Interviewer: The target is TsaE, a tRNA threonylcarbamoyladenosine biosynthesis protein from Bacillota.

Target sequence: MRTVRIRNERETGEFGRQLAEQLNPGDIVALVGDLGTGKTTLTRAIARGLGVTEPVTSPTFTIVKEYRSGRIPLFHFDVYRLKDGEELLETGAQEYFDAGGVCVIEWADQIAELLPDETKVIFISYGEQEGERICQCTF

Starting minibinder sequence: MTKADLEALLKEFLEGFQQNFLDHVLLARENGGGSKEANEDAFRRRAEYKQLIAETRAAIARV

Structure prediction before any mutation:
Amino acid sequence: MRTVRIRNERETGEFGRQLAEQLNPGDIVALVGDLGTGKTTLTRAIARGLGVTEPVTSPTFTIVKEYRSGRIPLFHFDVYRLKDGEELLETGAQEYFDAGGVCVIEWADQIAELLPDETKVIFISYGEQEGERICQCTF
Amino acid sequence: MTKADLEALLKEFLEGFQQNFLDHVLLARENGGGSKEANEDAFRRRAEYKQLIAETRAAIARV
């Protein structure tokens, strides 16, 4: 795994832009990290890098929200409230995995058993200094 | 324990959490979707790592 050190929100934006350049239809990005580590901030940065023009907010109640204004459809998931992958299957939202867009999944460790092995994983944790985040990427 | 000792434990527990998650993703592929028991065991072990991480961070904050 490679390690990326993020010192502030501007660097989160730059990292998200770089990630968006690597993304292709069918990609799944799993964001795994504790509350307040910046998963939604990184999601917004990725969305902006894809050219999404709408405000991006976490879909805590609806599980998934679609954004189609960018160069690739973006399917943003927040699975925090789900117990496991079986609950996701009950909603049918996993169908987005094959819908020709990019999935960005906050709290993806809640549904690990449904993720394909080619999933791009980012572990986000607090760094040693104020405002610092550490991203560890499988890709 | 020193702050350095606690930081080493935190790193170890974070690595365990990360490996548990990655192994859980592979479980479905290798075992044809994984058994209910295997998935429950993976989630239980992950919760243990989460608890250890939280406790270790709290201890570091007190040093």

Designer: Every structure and binding outcome here is computed from a model, not measured.

Interviewer: The first trial changes binder Asn39 to Gln, in helix 2, where it rests against target Glu113. What happens?

Designer: Predicted affinity is much lower, and the model cannot place the binder reliably. The longer amide may fit poorly there.

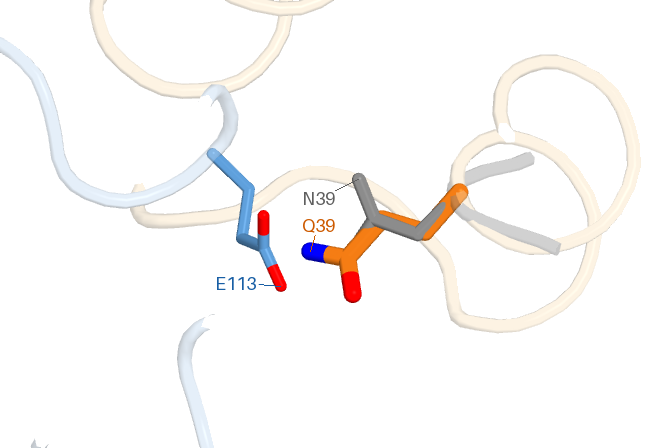
Asn39 to Gln near target Glu113, overlaid on the earlier pose, with the old side chain gray, the new orange and target residues blue. Here and below, any dashes link polar atoms that lie close in one sampled model; the text follows the consensus of the predictions, so the two can differ.

Interviewer: What if Asn39 to Gln comes with Asp5 to Glu, at a helix 1 position without lasting target contact?

Designer: That is also predicted to bind far worse. Gln39 only grazes target Glu113, and binder Phe43 leaves target Gln110. New contacts from binder Arg46 and Arg57 apparently don't compensate.

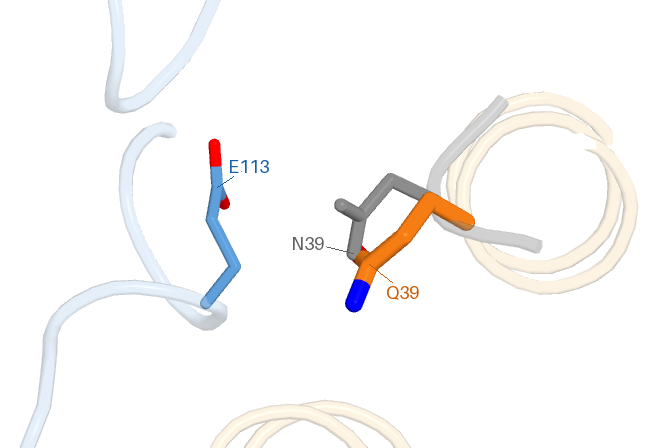
Asn39 to Gln, with target Glu113.

Interviewer: Binder Leu26 brushes target Asp117, while Arg46 hydrogen-bonds to the backbone of target Asp109. How about Leu26 to Met with Arg46 to Tyr?

Designer: By the model, binding is much less likely, with no dependable placement. Losing arginine beside an acidic residue could matter, but the edits aren't separated.

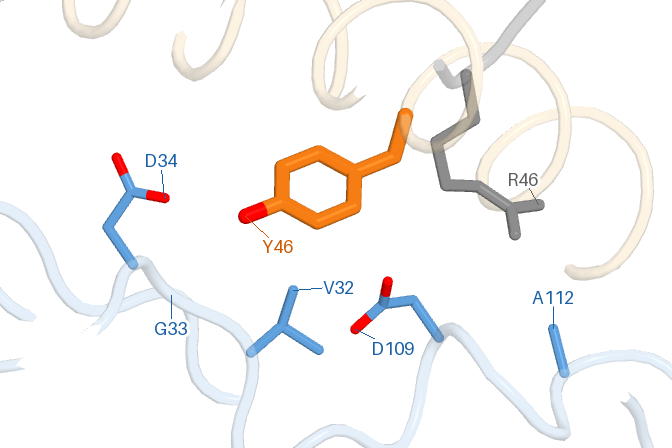
Arg46 to Tyr, with target Asp34, Asp109 and Ala112.

Interviewer: Binder Phe21, in helix 1, sits among target residues including Val32, Ala108, Leu115, Val121 and Phe123. What does Phe21 to Trp do?

Designer: Predicted affinity falls sharply, and the binder's position becomes uncertain. This hydrophobic pocket probably accommodates a phenyl ring better than the bulkier indole.

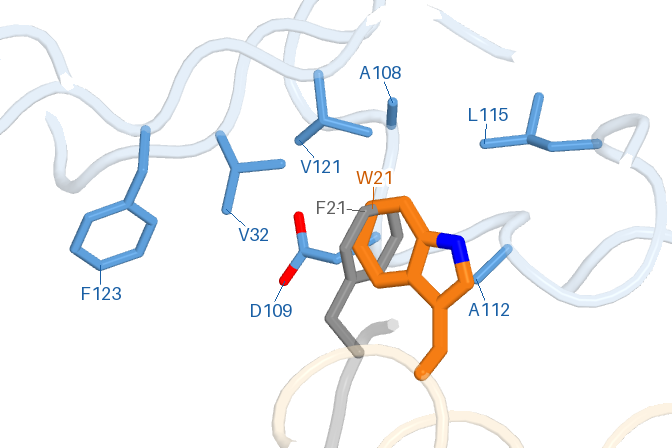
Phe21 to Trp among target Val32, Ala108, Leu115, Val121 and Phe123.

Interviewer: And Ala28 to Ile, where helix 1 meets target Glu113?

Designer: It is predicted to bind much worse. Isoleucine still touches Glu113, so the contacts don't explain the drop.

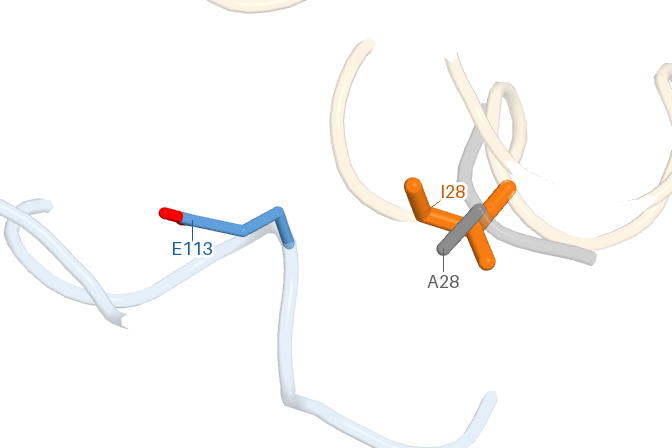
Ala28 to Ile, with target Glu113.

Interviewer: Binder Phe17 lies against target Val32 and Phe123. How does Phe17 to Trp fare?

Designer: Predicted affinity is far lower. On the target, tryptophan keeps Val32, reaches Gly33 and hydrogen-bonds to Asp109, but leaves Phe123. The larger ring may sit less comfortably despite its added hydrogen bond.

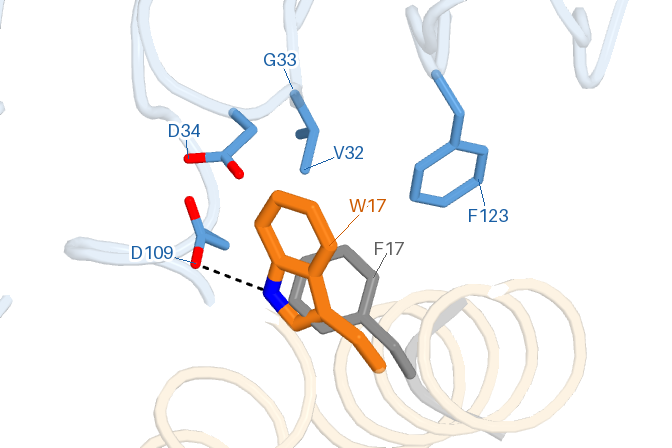
Phe17 to Trp, with target Val32, Gly33, Asp109 and Phe123.

Interviewer: Its neighbor Gln18 touches target Phe123 and hydrogen-bonds to target Gln136. What about Gln18 to Leu?

Designer: The model finds binding much less likely and offers no trustworthy arrangement. Leucine's side chain cannot make that hydrogen bond, which may be why.

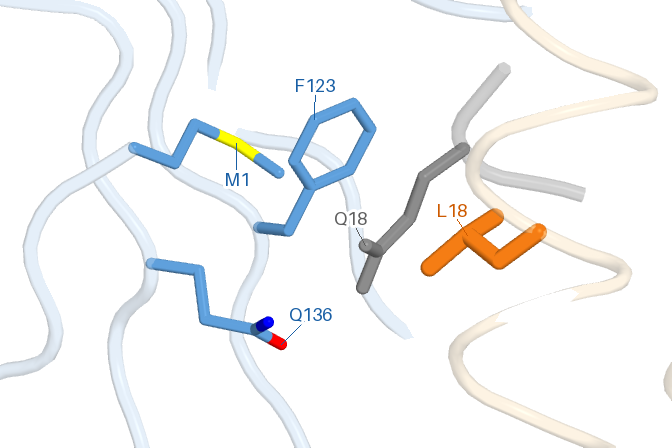
Gln18 to Leu, overlaid on the earlier pose, with target Phe123 and Gln136.

Interviewer: Next come His24 to Ile and Arg46 to Asp. The old residues contact target Ala112 and Asp109, respectively.

Designer: The pair is predicted to bind far worse, without a reliable pose. Aspartate could repel target Asp109, though losing histidine may also contribute.

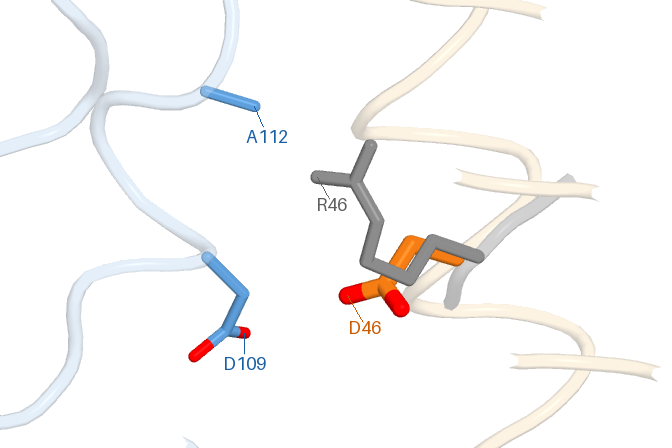
Arg46 to Asp, overlaid on the earlier pose, with target Asp109 and Ala112.

Interviewer: What about Phe17 to Ser, Gln18 to Arg, Arg29 to Ala and Lys50 to Phe together? The first two positions touch target Phe123; the others form salt bridges with target Asp117 and Asp109, respectively.

Designer: Predicted affinity is much lower, and no convincing complex emerges. Aromatic packing and charge pairing are removed together, so no single edit takes the blame.

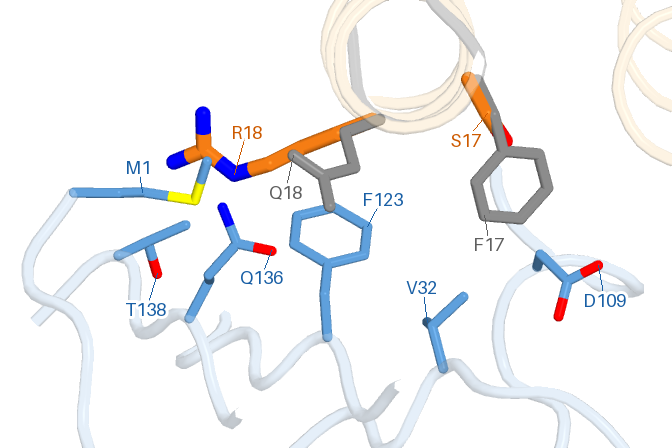
Gln18 to Arg and Phe17 to Ser, overlaid on the earlier pose, with target Val32, Phe123 and Gln136.

Interviewer: And Lys50 to Asn alone, at that salt bridge from helix 2 to target Asp109?

Designer: Binding is far less likely, by the model, and the placement is unresolved. This version of the binder may depend on that charge pair, which neutral asparagine cannot supply.

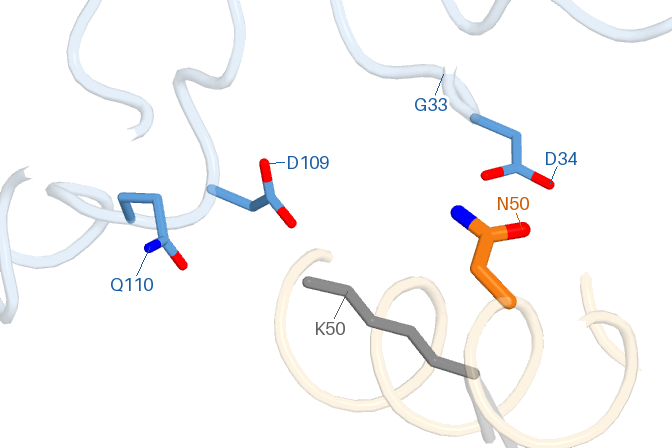
Lys50 to Asn, with target Asp34, Asp109 and Gln110.

Interviewer: How about Gln18 to Phe, replacing the amide that meets target Phe123 and Gln136?

Designer: It is predicted to bind much worse, with no settled pose. As with leucine, a hydrophobic side chain seems a poor substitute for glutamine's hydrogen bond.

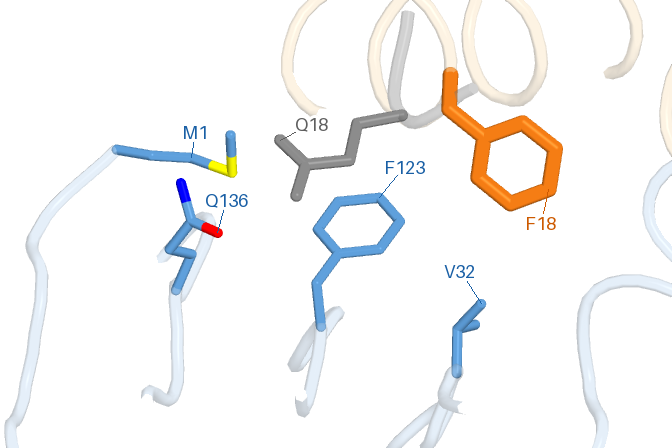
Gln18 to Phe, overlaid on the earlier pose, with target Phe123 and Gln136.

Interviewer: The start is still the running best. What does Leu26 to Arg do, where helix 1 skims target Asp117?

Designer: Predicted affinity is higher, and this becomes the running best. Arginine also only skims Asp117, so contacts don't explain the gain. A positive charge may simply suit these acidic surroundings.

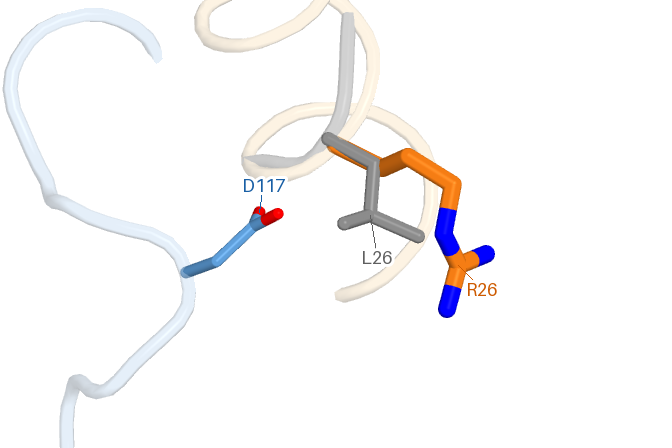
Leu26 to Arg, with target Asp117.

Interviewer: Onto that go Val25 to Ile, Arg29 to Asn, Ala42 to Tyr and Lys50 to Leu. Beforehand, Val25 touches target Ala112 and Leu115, Arg29 meets target Asp117, Ala42 has no regular partner, and Lys50 pairs with target Asp109.

Designer: The combination is predicted to bind better, and all four edits carry forward. Ile25 keeps valine's partners. Asn29 hydrogen-bonds to the target backbone at Leu115 and lies against Pro116 and Asp117. Tyr42, in helix 2, hydrogen-bonds to the target backbone at Asp109 and touches Ala112. Leu50 makes no lasting contact. The new backbone bonds and fuller packing may outweigh the lost salt bridge, but no edit is isolated.

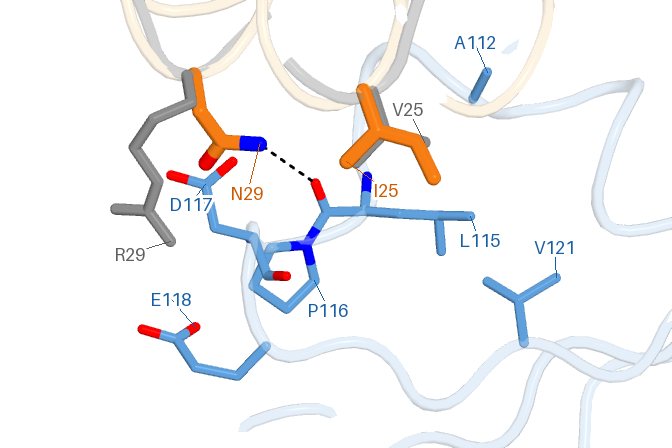
Arg29 to Asn and Val25 to Ile, with target Ala112, Leu115, Pro116 and Asp117.

Interviewer: Now consider Ala28 to Phe, Asn39 to Glu, Tyr42 to Asn and Arg57 to Glu. The first two positions touch target Glu113, Tyr42 bonds to target Asp109, and Arg57 grazes target Asp34 and Tyr126.

Designer: Predicted affinity drops steeply, leaving the pose in doubt. Crowding, repulsion between acidic side chains and loss of tyrosine's reach are all plausible causes.

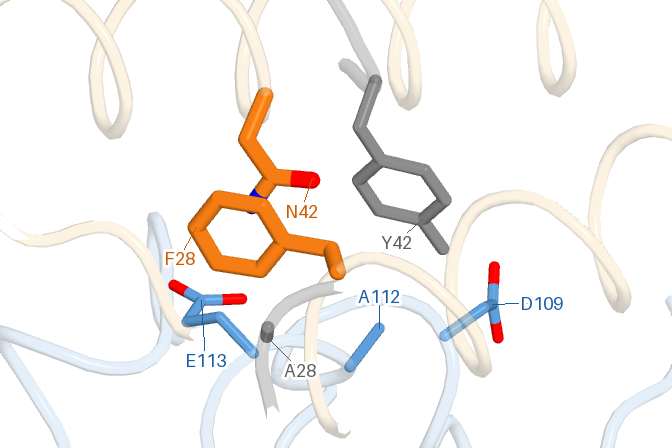
Tyr42 to Asn and Ala28 to Phe, overlaid on the earlier pose, with target Asp109, Ala112 and Glu113.

Interviewer: What of Arg26 to Pro, Asn29 to Glu, Phe43 to Val and Arg46 to Thr? The first two sit by target Asp117. Phe43 contacts target Asp84 and Gln110, while Arg46 now forms a salt bridge with target Asp109 and a hydrogen bond with Gln110.

Designer: This is much less likely to bind, by the model, which finds no firm placement. Proline may distort helix 1, glutamate may repel target Asp117, and the shorter helix 2 side chains may miss their partners.

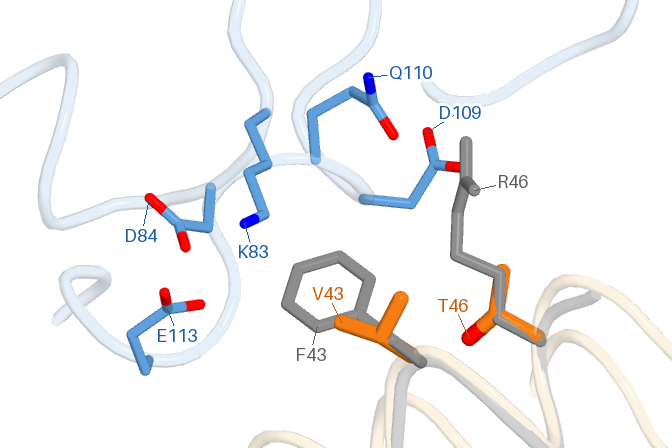
Phe43 to Val and Arg46 to Thr, overlaid on the earlier pose, with target Asp84, Asp109 and Gln110.

Interviewer: And Glu7 to Tyr with Ile25 to Val? Glu7, early in helix 1, has no consistent target contact; Ile25 rests on target Ala112 and Leu115.

Designer: It is predicted to bind far worse than the running best. The binder adopts a different pose, with Val25 faintly contacting target Thr62, Val64 and Tyr96. Trimming isoleucine might weaken the original packing, though either edit could be responsible.

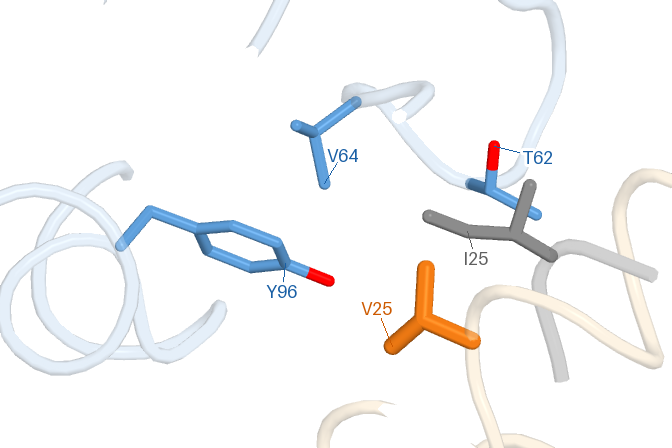
Ile25 to Val, with the old binder overlaid on the new pose near target Thr62, Val64 and Tyr96.

Interviewer: Suppose Glu7 to Tyr comes instead with Gly34 to Ala, in the binder's loop. Neither old residue steadily touches the target.

Designer: Predicted affinity is higher, making this the running best. Tyr7 lies against target Glu128, and Ala34 brushes target Glu113. Binder Leu14 now meets target Ser125, and binder Asn39 hydrogen-bonds to target Glu113. Tyrosine may extend the interface while alanine steadies the loop, though their shares are unknown. Tyr7 being tolerated here points toward valine as the previous trial's problem.

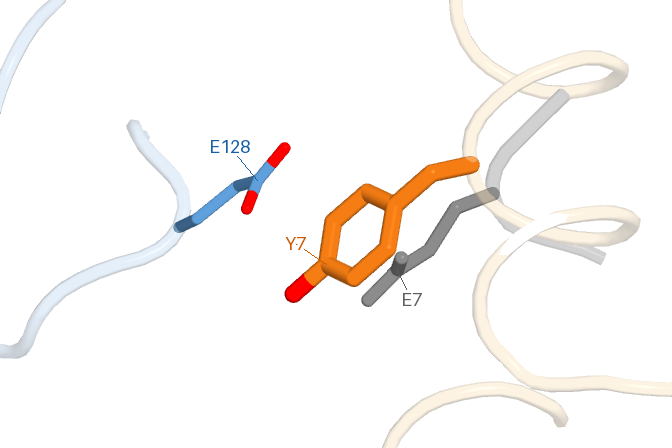
Glu7 to Tyr, with target Glu128.

Interviewer: What about Tyr7 to His and Tyr42 to Val? The first tyrosine touches target Glu128, the second target Asp109 and Ala112.

Designer: That design is predicted to bind much worse and cannot be positioned with confidence. Valine lacks the length and hydroxyl to reproduce Tyr42's hydrogen bond, and histidine may pack less well; either could contribute.

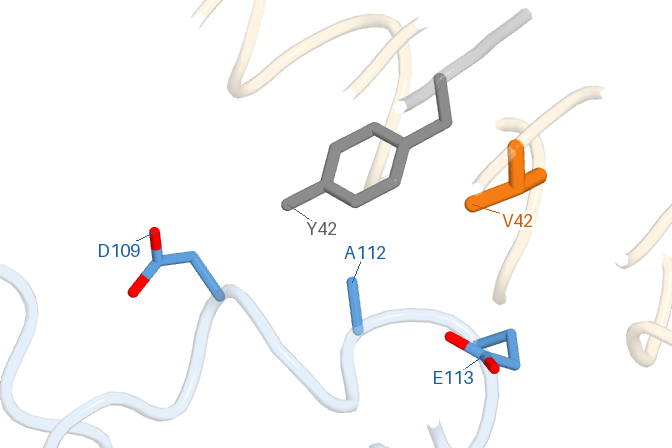
Tyr42 to Val, overlaid on the earlier pose, with target Asp109, Ala112 and Glu113.

Interviewer: Which design comes out best overall?

Designer: The one carrying Glu7 to Tyr, Val25 to Ile, Leu26 to Arg, Arg29 to Asn, Gly34 to Ala, Ala42 to Tyr and Lys50 to Leu. Its predicted affinity is far higher than the start's, and its interface is modelled with confidence.

Its sequence: MTKADLYALLKEFLEGFQQNFLDHIRLANENGGASKEANEDYFRRRAEYLQLIAETRAAIARV

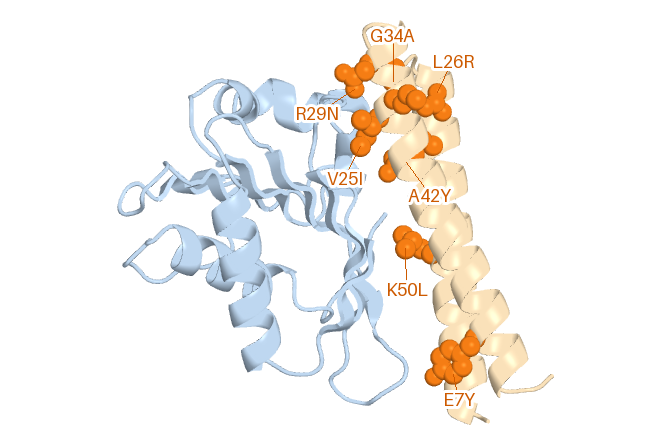
The final complex, with the target pale blue, the binder pale orange and side chains that differ from the start as orange spheres.

Interviewer: So what does this target want from a binder?

Designer: The predictions favor a hydrophobic face on helix 1, with Phe17, Phe21, Leu22 and Ile25 covering the target patch around Val32, Ala112, Leu115, Val121 and Phe123. Hydrogen bonds flank it, from binder Gln18 to target Gln136 and from binder Asn29 to the backbone of target Leu115. Arginine is preferred over leucine at binder position 26, and Tyr7 adds an outlying contact.

On helix 2, they favor Tyr42 and a positive Arg46 at target Asp109, aromatic Phe43 against target Asp84 and Gln110, and the short amide of Asn39 at target Glu113. Support for binder positions 7, 25, 29, 42, 43 and 46 comes from combined edits, and for Leu22 from contacts alone.

The predictions argue against tryptophan at binder positions 17 and 21, enlarging Ala28 or Asn39, and making Gln18 hydrophobic. Removing the Lys50 salt bridge also looks costly unless other contacts arrive with the change.